A phenylalanine on one of the target's strands lay where a strand and the helix of the starting minibinder converged. The target was a Uma2 family endonuclease from Aquificae, possibly a single domain of it. Every structure and binding effect described here was predicted by computation, not measured.

Target: MSLPKELLPRYTYEDYRNWKGDWELVEGIPFALASPSVKHRRVLAKLVRYIDEALENCRNCEVLPDTDYIVDEYTVLRPDVAVVCDNKGEKITVTPKVVFEIVSPSTAKMDEITKKGIYEREGVPLYVLVYPHLRKVKIFKLSPEGVYKKLVDLSGGNFSFDLEGCEFTLNFDKILEV

Starting binder: DEDMKLDVYPTLIEEDGQYYLIVEVEDDDGNEPVFKLPLPPDITPDEVRRIVEQIVEFVRRMLRRDDDDDDDR

The two are predicted to dock like this:
Amino acid sequence: MSLPKELLPRYTYEDYRNWKGDWELVEGIPFALASPSVKHRRVLAKLVRYIDEALENCRNCEVLPDTDYIVDEYTVLRPDVAVVCDNKGEKITVTPKVVFEIVSPSTAKMDEITKKGIYEREGVPLYVLVYPHLRKVKIFKLSPEGVYKKLVDLSGGNFSFDLEGCEFTLNFDKILEV
Amino acid sequence: DEDMKLDVYPTLIEEDGQYYLIVEVEDDDGNEPVFKLPLPPDITPDEVRRIVEQIVEFVRRMLRRDDDDDDDR
């Protein structure tokens, strides 16, 4: 096989699915995902635990950590935590209801700009950035015009997520206790 | 105007008979996206350089903040 005349290949999901390791694909360009820190994993575990418990009355919705969200042929994201409803199959192919990204300094712009823009375009209603190193949470809500607006900055306390027909509450004091 | 300052660290490696170009890019704010591109073993240094230039251009576009996003800048 020879390289295309445009030297930067435009990789696809069919390429991506065969790669070993942890990856994301953004507009045909592959990113390597670094091994998460212990603090990152502690926040992840608490998010999954408390969201799973809170979703017991939302039978069609589930919390999924580290699961590929196939946006299209050229874009595959792996959110730290996704809340999805009515998803079928081995990967996420429906628009998530909520996405949580656990931010580190080295990934901040990717989460705050690049992924935020993709989730916004895909219509994800709620996008949550969790900053364990700052003990902060930023929550963005999609407006009727399809643009994220910052709903709140939290350093703890309760927040209720409305998933259209199901509502759950998280206590961020417990999530940020790491 | 200007474009964010980026430090770029390309490395060519082999894992299990597959060649990869690893491009670590670091901006002034400590963001460090890492690209890992499977490439053929006969890739030339000039081809690598041009791929790296395209990745830098992509990073500048990908990480540019929107002017309307003033609440979180």

That phenylalanine was F31. The binder's third strand ran beside it, pairing backbones with target P30, A32 and S106. The binder's helix covered target L7, L8, I29, F31 and M110, and its acidic tail reached target lysines. All changes below were made in the binder.

L39F+F58Y+M62Y registered as a predicted downgrade to binding, and the starting design remained the running best. Binder F58 and M62 had both rested against target F31, while L39 only grazed target P9 and Y11. The variant could not be placed reliably, so crowding by the larger rings was only a possible explanation.

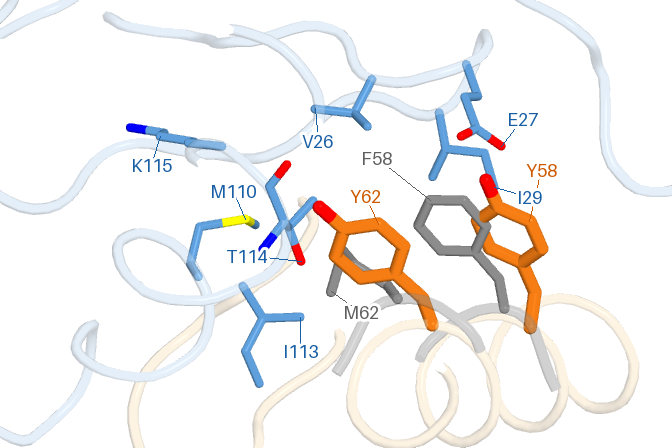
M62Y and F58Y laid onto the earlier pose near target I29, M110 and T114, with old side chains gray, new ones orange and target residues blue. Dashes in these pictures mark polar contacts in a single prediction; the text goes by what most predictions agree on, which may be fewer bonds.

In the I43F+D71W+D72S design, the predicted hold on the target was weaker. Binder I43 had made no lasting contact and D71 had brushed target K150, but D72 had formed salt bridges with target K138 and K150. Removing negative charge there may have mattered, although no dependable model of the complex emerged.

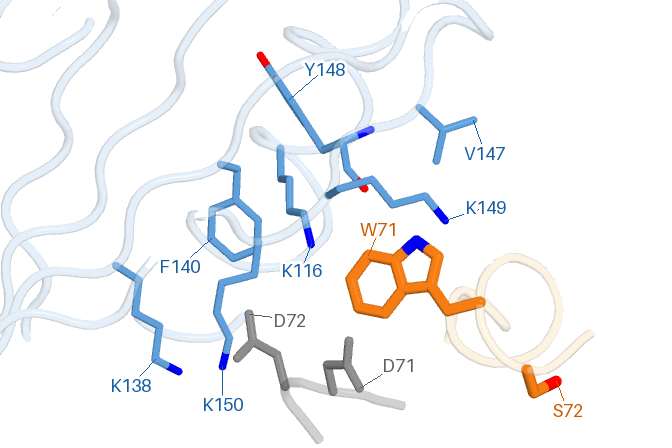
D71W and D72S laid onto the earlier pose near target K116, K138 and K150.

L63W+D66G was predicted to bind far better and became the running best. On the binder's helix, W63 kept the leucine's contact with target K109 and added a hydrogen bond to target T114. Tryptophan can both cover a lysine's hydrocarbon stem and donate a hydrogen bond, which plausibly suited this spot. G66, in the following loop, only skimmed target I113, but the two contributions were not separated.

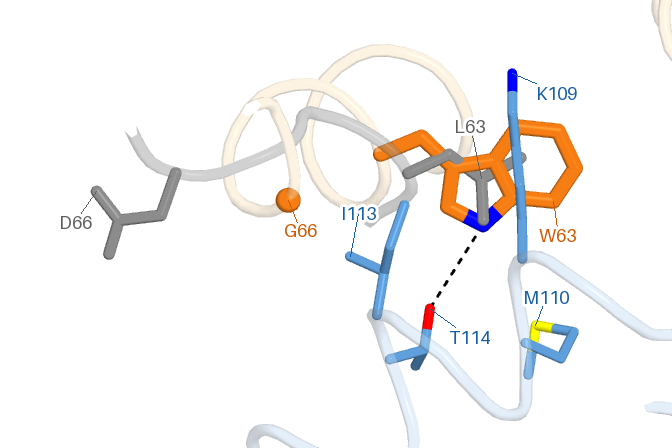
L63W and D66G beside target K109, M110, I113 and T114.

Given Y20W+P33V, the binder was expected to bind better, and this design became the running best. On the second strand, Y20 had by then lost steady contact, whereas the larger W20 reached target W19. V33 lay against target F31, as the proline had. The new aromatic contact was a plausible source of the gain, though valine also generally suits a strand better than proline.

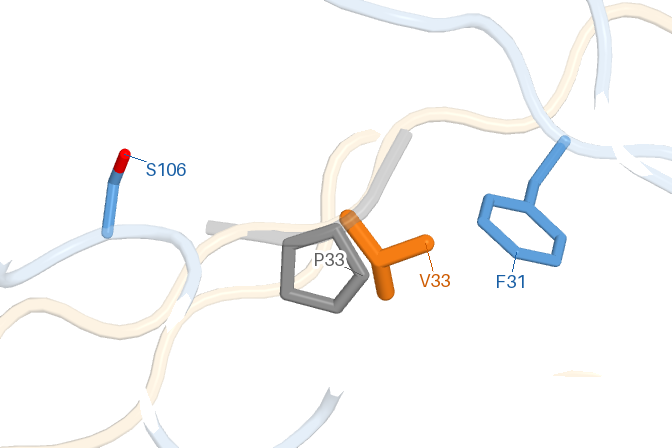
P33V beside target F31 and S106.

Q54N+R65F amounted to a downgrade in predicted binding. On the binder's helix, the shorter N54 still touched target L8 but lost the hydrogen bond to its backbone. In the loop, F65 gave up the arginine's salt bridge with target E112 and most of its contact with target I113. Either loss could have been responsible.

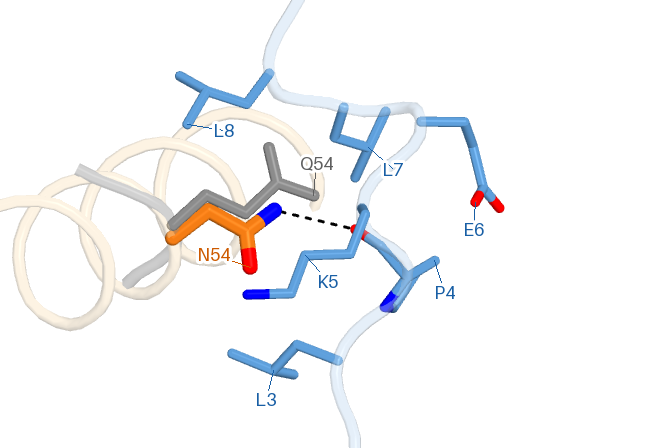
Q54N beside target E6, L7 and L8.

With R61A+W63R, the modelled hold was far weaker. Binder R61 had formed a salt bridge with target E27, and W63 had lain against target K109 and M110. Alanine could not keep that bridge, and arginine would bring positive charge near a lysine, but the variant's position was too uncertain to confirm either explanation.

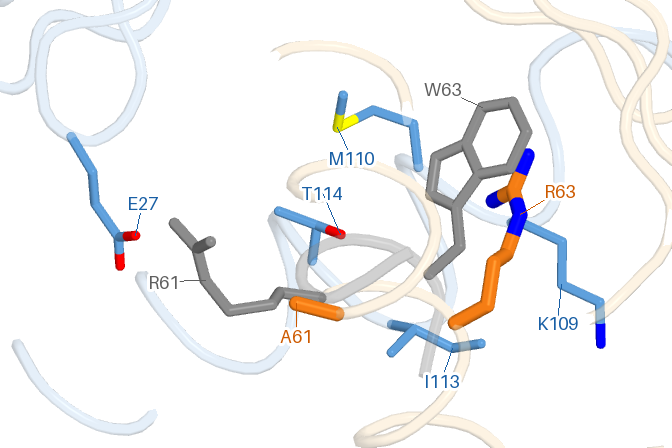
W63R and R61A near target E27, K109 and M110.

The I55R+F58Y design bound worse in the prediction, and the binder shifted on the target. R55 kept the isoleucine's contact with target L8 and reached target I29, putting a charge among hydrophobic side chains. Y58 hydrogen-bonded to target E27 and touched target F31, but left target V26. The added polarity may have suited this surface poorly.

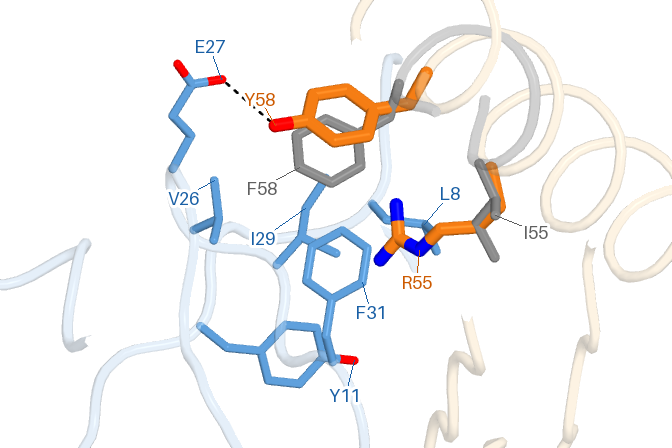
F58Y and I55R among target L8, V26, E27, I29 and F31.

Once given N31S+L37P+R64Q, the binder was expected to bind far worse. S31 kept a hydrogen bond to the backbone of target K109 but lost the one to A108. P37 retained target L8 while losing target Y11 and P30, and position 64 stayed marginal. Proline lacks a backbone NH and may have distorted the pairing strand, making it the likeliest cause.

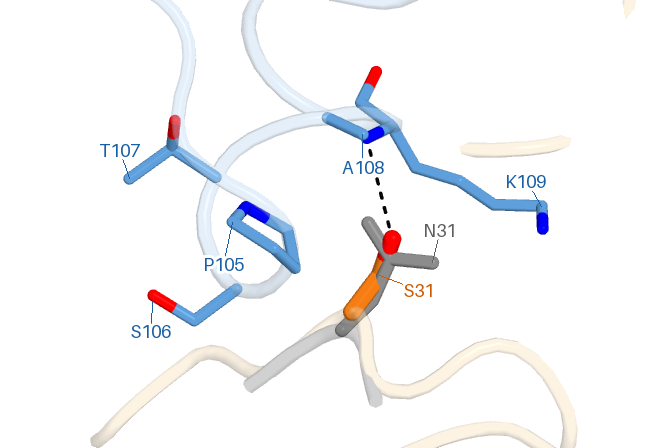
N31S beside target S106, A108 and K109.

F58Y+D71Q counted as a large predicted downgrade. Y58 now hydrogen-bonded to the backbone of target V26, while Q71 lost a backbone hydrogen bond with target K150, and the binder's R65 and D69 lost their salt bridges. Every design containing F58Y had fared worse, which suggested that the hydroxyl was unwelcome, although it was never tested alone.

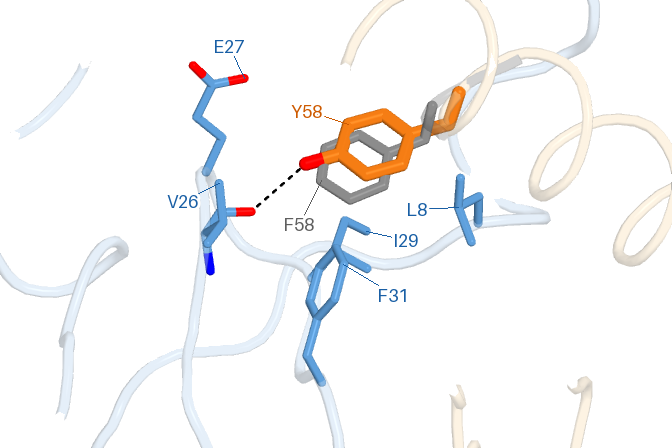
F58Y beside target V26, E27, I29 and F31.

In the E32A+F35V+P40A design, the computed hold was stronger, making it the running best. Binder A32 kept the backbone hydrogen bond with target S106, the smaller V35 still met target I29 and F31, and position 40 stayed clear of the target. Elsewhere, binder K36 regained its backbone pairing with target P30, V33 reached target M110, and F58 touched target F31. A slimmer strand may have seated better, but no single change could be credited.

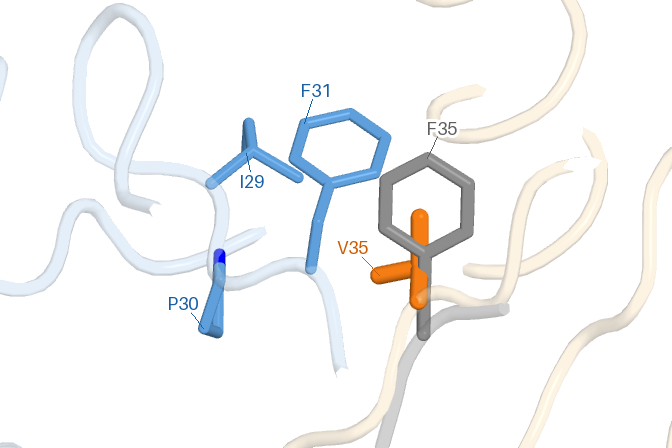
F35V against target I29, P30 and F31.

N31L+R65V was predicted to bind far worse. L31 touched target P105, A108 and K109, but its nonpolar side chain could not replace the asparagine's hydrogen bonds to the target backbone. The neighbouring bond from binder A32 to target S106 also disappeared. R65 had only grazed target I113, so position 31 was the more probable cause.

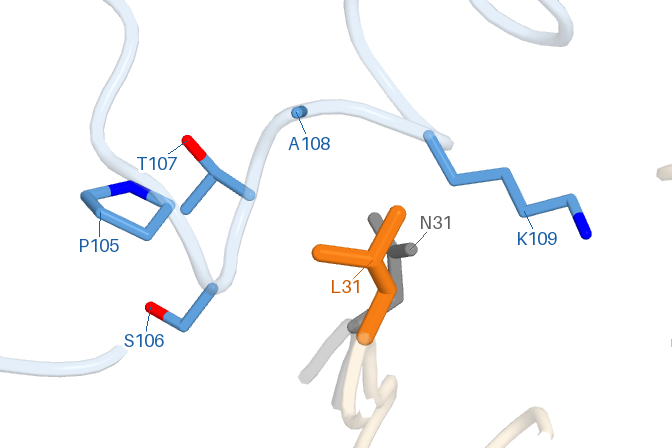
N31L beside target P105, A108 and K109.

Given N31S+V33P, the binder was expected to bind about as before, and the running best stayed. S31 retained the hydrogen bond to the backbone of target K109, and P33 touched target F31 and M110 as valine had. Tolerance of the restored proline hinted that W20 had driven the earlier Y20W+P33V gain.

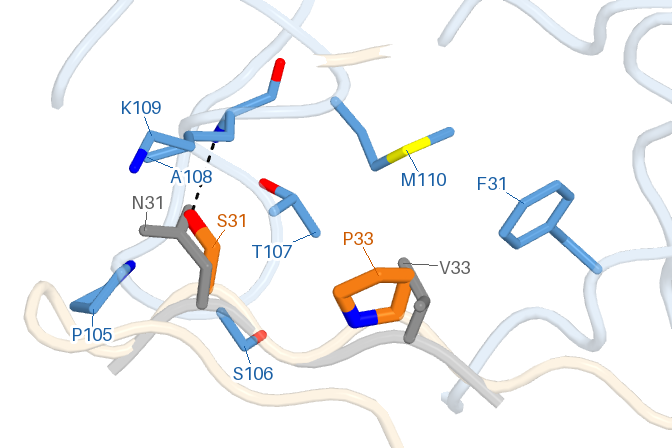
N31S and V33P near target F31, A108, K109 and M110.

N31S+M62I+D72L was roughly neutral for predicted binding. S31 again bonded to target K109. I62 kept target F31 and T114 but lost M110, while L72, in a previously unengaged tail position, met target E112, F140 and the backbone of K138. These additions brought no net benefit, perhaps because they were offset or because the tail was mobile.

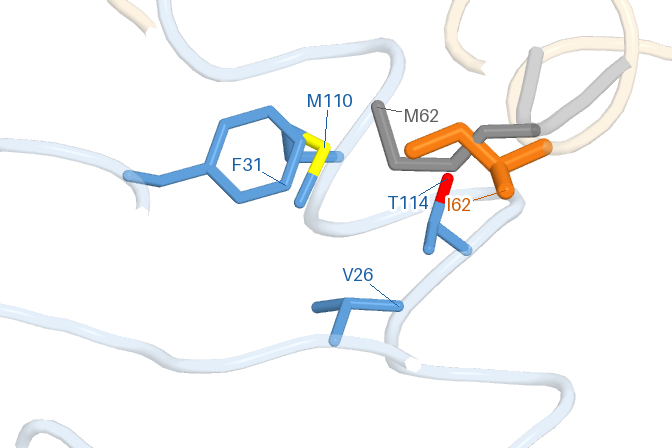
M62I beside target F31, M110 and T114.

In the D27A+R50I+M62I design, the modelled hold was essentially unchanged. A27 lost the salt bridge with target K109, I50 touched target L7 as arginine had, and I62 preserved the methionine's contacts. The bridge therefore appeared dispensable, and a branched hydrophobic residue seemed adequate at position 62.

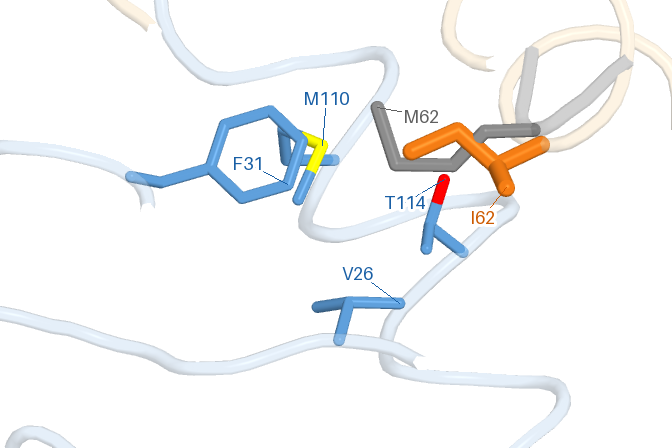
M62I beside target V26, F31, M110 and T114.

W20F+V34M bound worse in the prediction. The smaller F20 no longer held contact with target W19, while M34 kept both the backbone pairing and the side-chain contact with target A32. The lost aromatic contact was the visible difference, though methionine's lower preference for strands may have contributed.

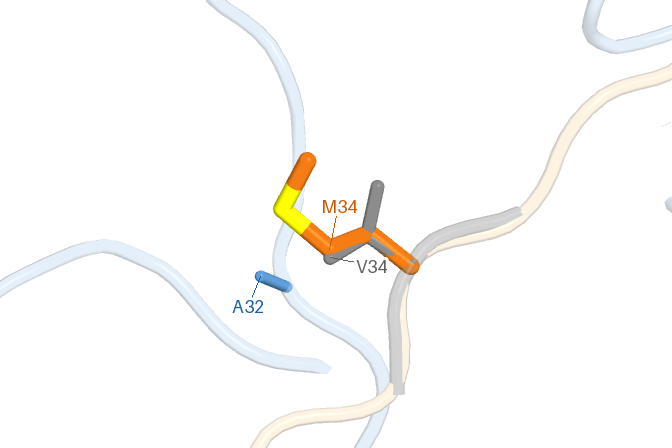
V34M beside target A32.

With W20F+D27S+R50Q, the binder was expected to bind worse. This time F20 did touch target W19, so a missing contact there could not explain both W20F results, although a smaller ring might cover it less well. S27 lost the salt bridge with target K109, which binder D29 took up, and Q50 left target L7, only brushing P4 and K5.

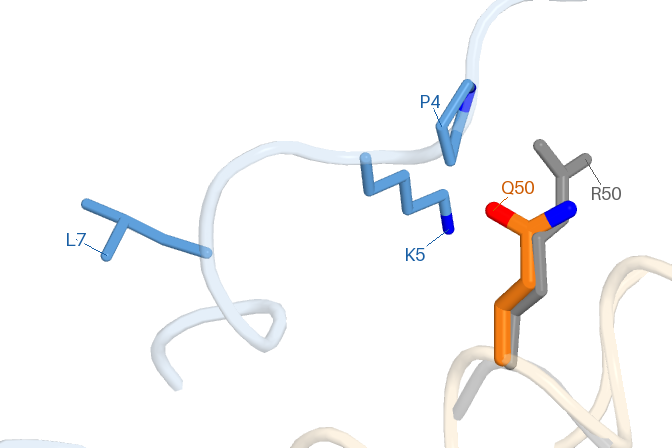
R50Q near target P4, K5 and L7.

N31S+A32S made little difference to predicted binding and did not replace the running best. S31 again bonded to the backbone of target K109, and S32 kept the pairing with target S106, as expected for a bond between backbones. The repeated tolerance of N31S pointed further toward L37P in the earlier N31S+L37P+R64Q loss.

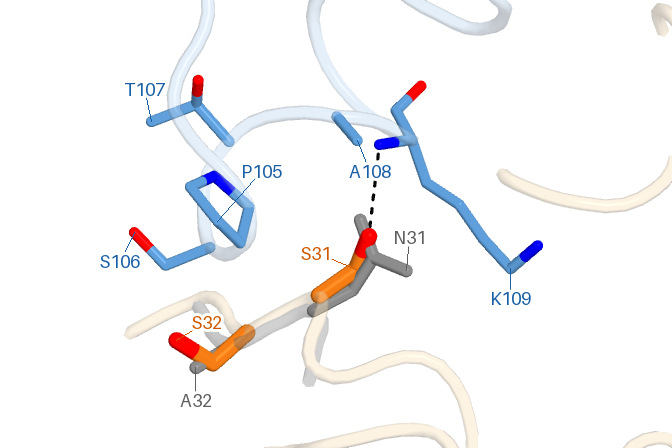
N31S and A32S beside target S106, A108 and K109.

The best design overall carried Y20W+E32A+P33V+F35V+P40A+L63W+D66G. It was predicted to bind far better than the starting design, and its interface was modelled with confidence.

Final binder: DEDMKLDVYPTLIEEDGQYWLIVEVEDDDGNAVVVKLPLAPDITPDEVRRIVEQIVEFVRRMWRRGDDDDDDR

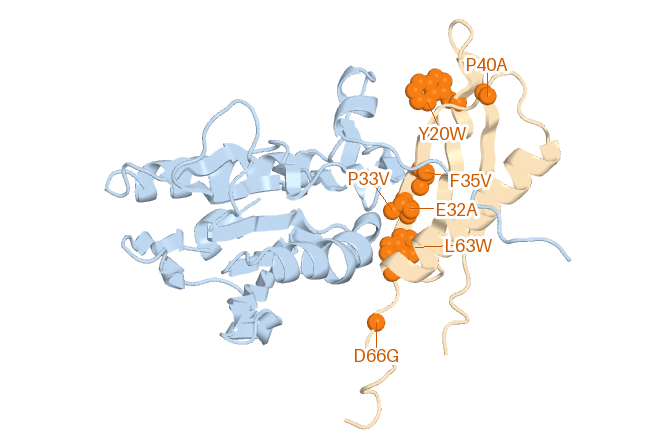
The whole final complex, with the target pale blue, the binder pale orange and side chains that differ from the start as orange spheres.

The predictions favored a binder whose positions 32, 34 and 36 paired backbones with target S106, A32 and P30. Compact hydrophobic residues at binder 33 and 35 flanked target F31, and L37 and P38 met target Y11. Position 31 needed, it appeared, a small polar side chain, asparagine or serine, able to bond to the backbone of target K109. On the helix, the favored residues were Q54 and I55 against target L8, phenylalanine at 58 and methionine or isoleucine at 62 over target F31, and tryptophan at 63 against target K109. Tryptophan was also preferred at binder 20, beside target W19.

Since changes always came in groups, the cautions were inferences. The predictions argued against leucine at binder 31, proline at 37, arginine at 55 or 63, tyrosine at 58, and a shorter side chain at 20 or 54. New polar or charged groups on the hydrophobic face of the helix, and lost hydrogen bonds to the target backbone without a remaining anchor, were the main things to avoid.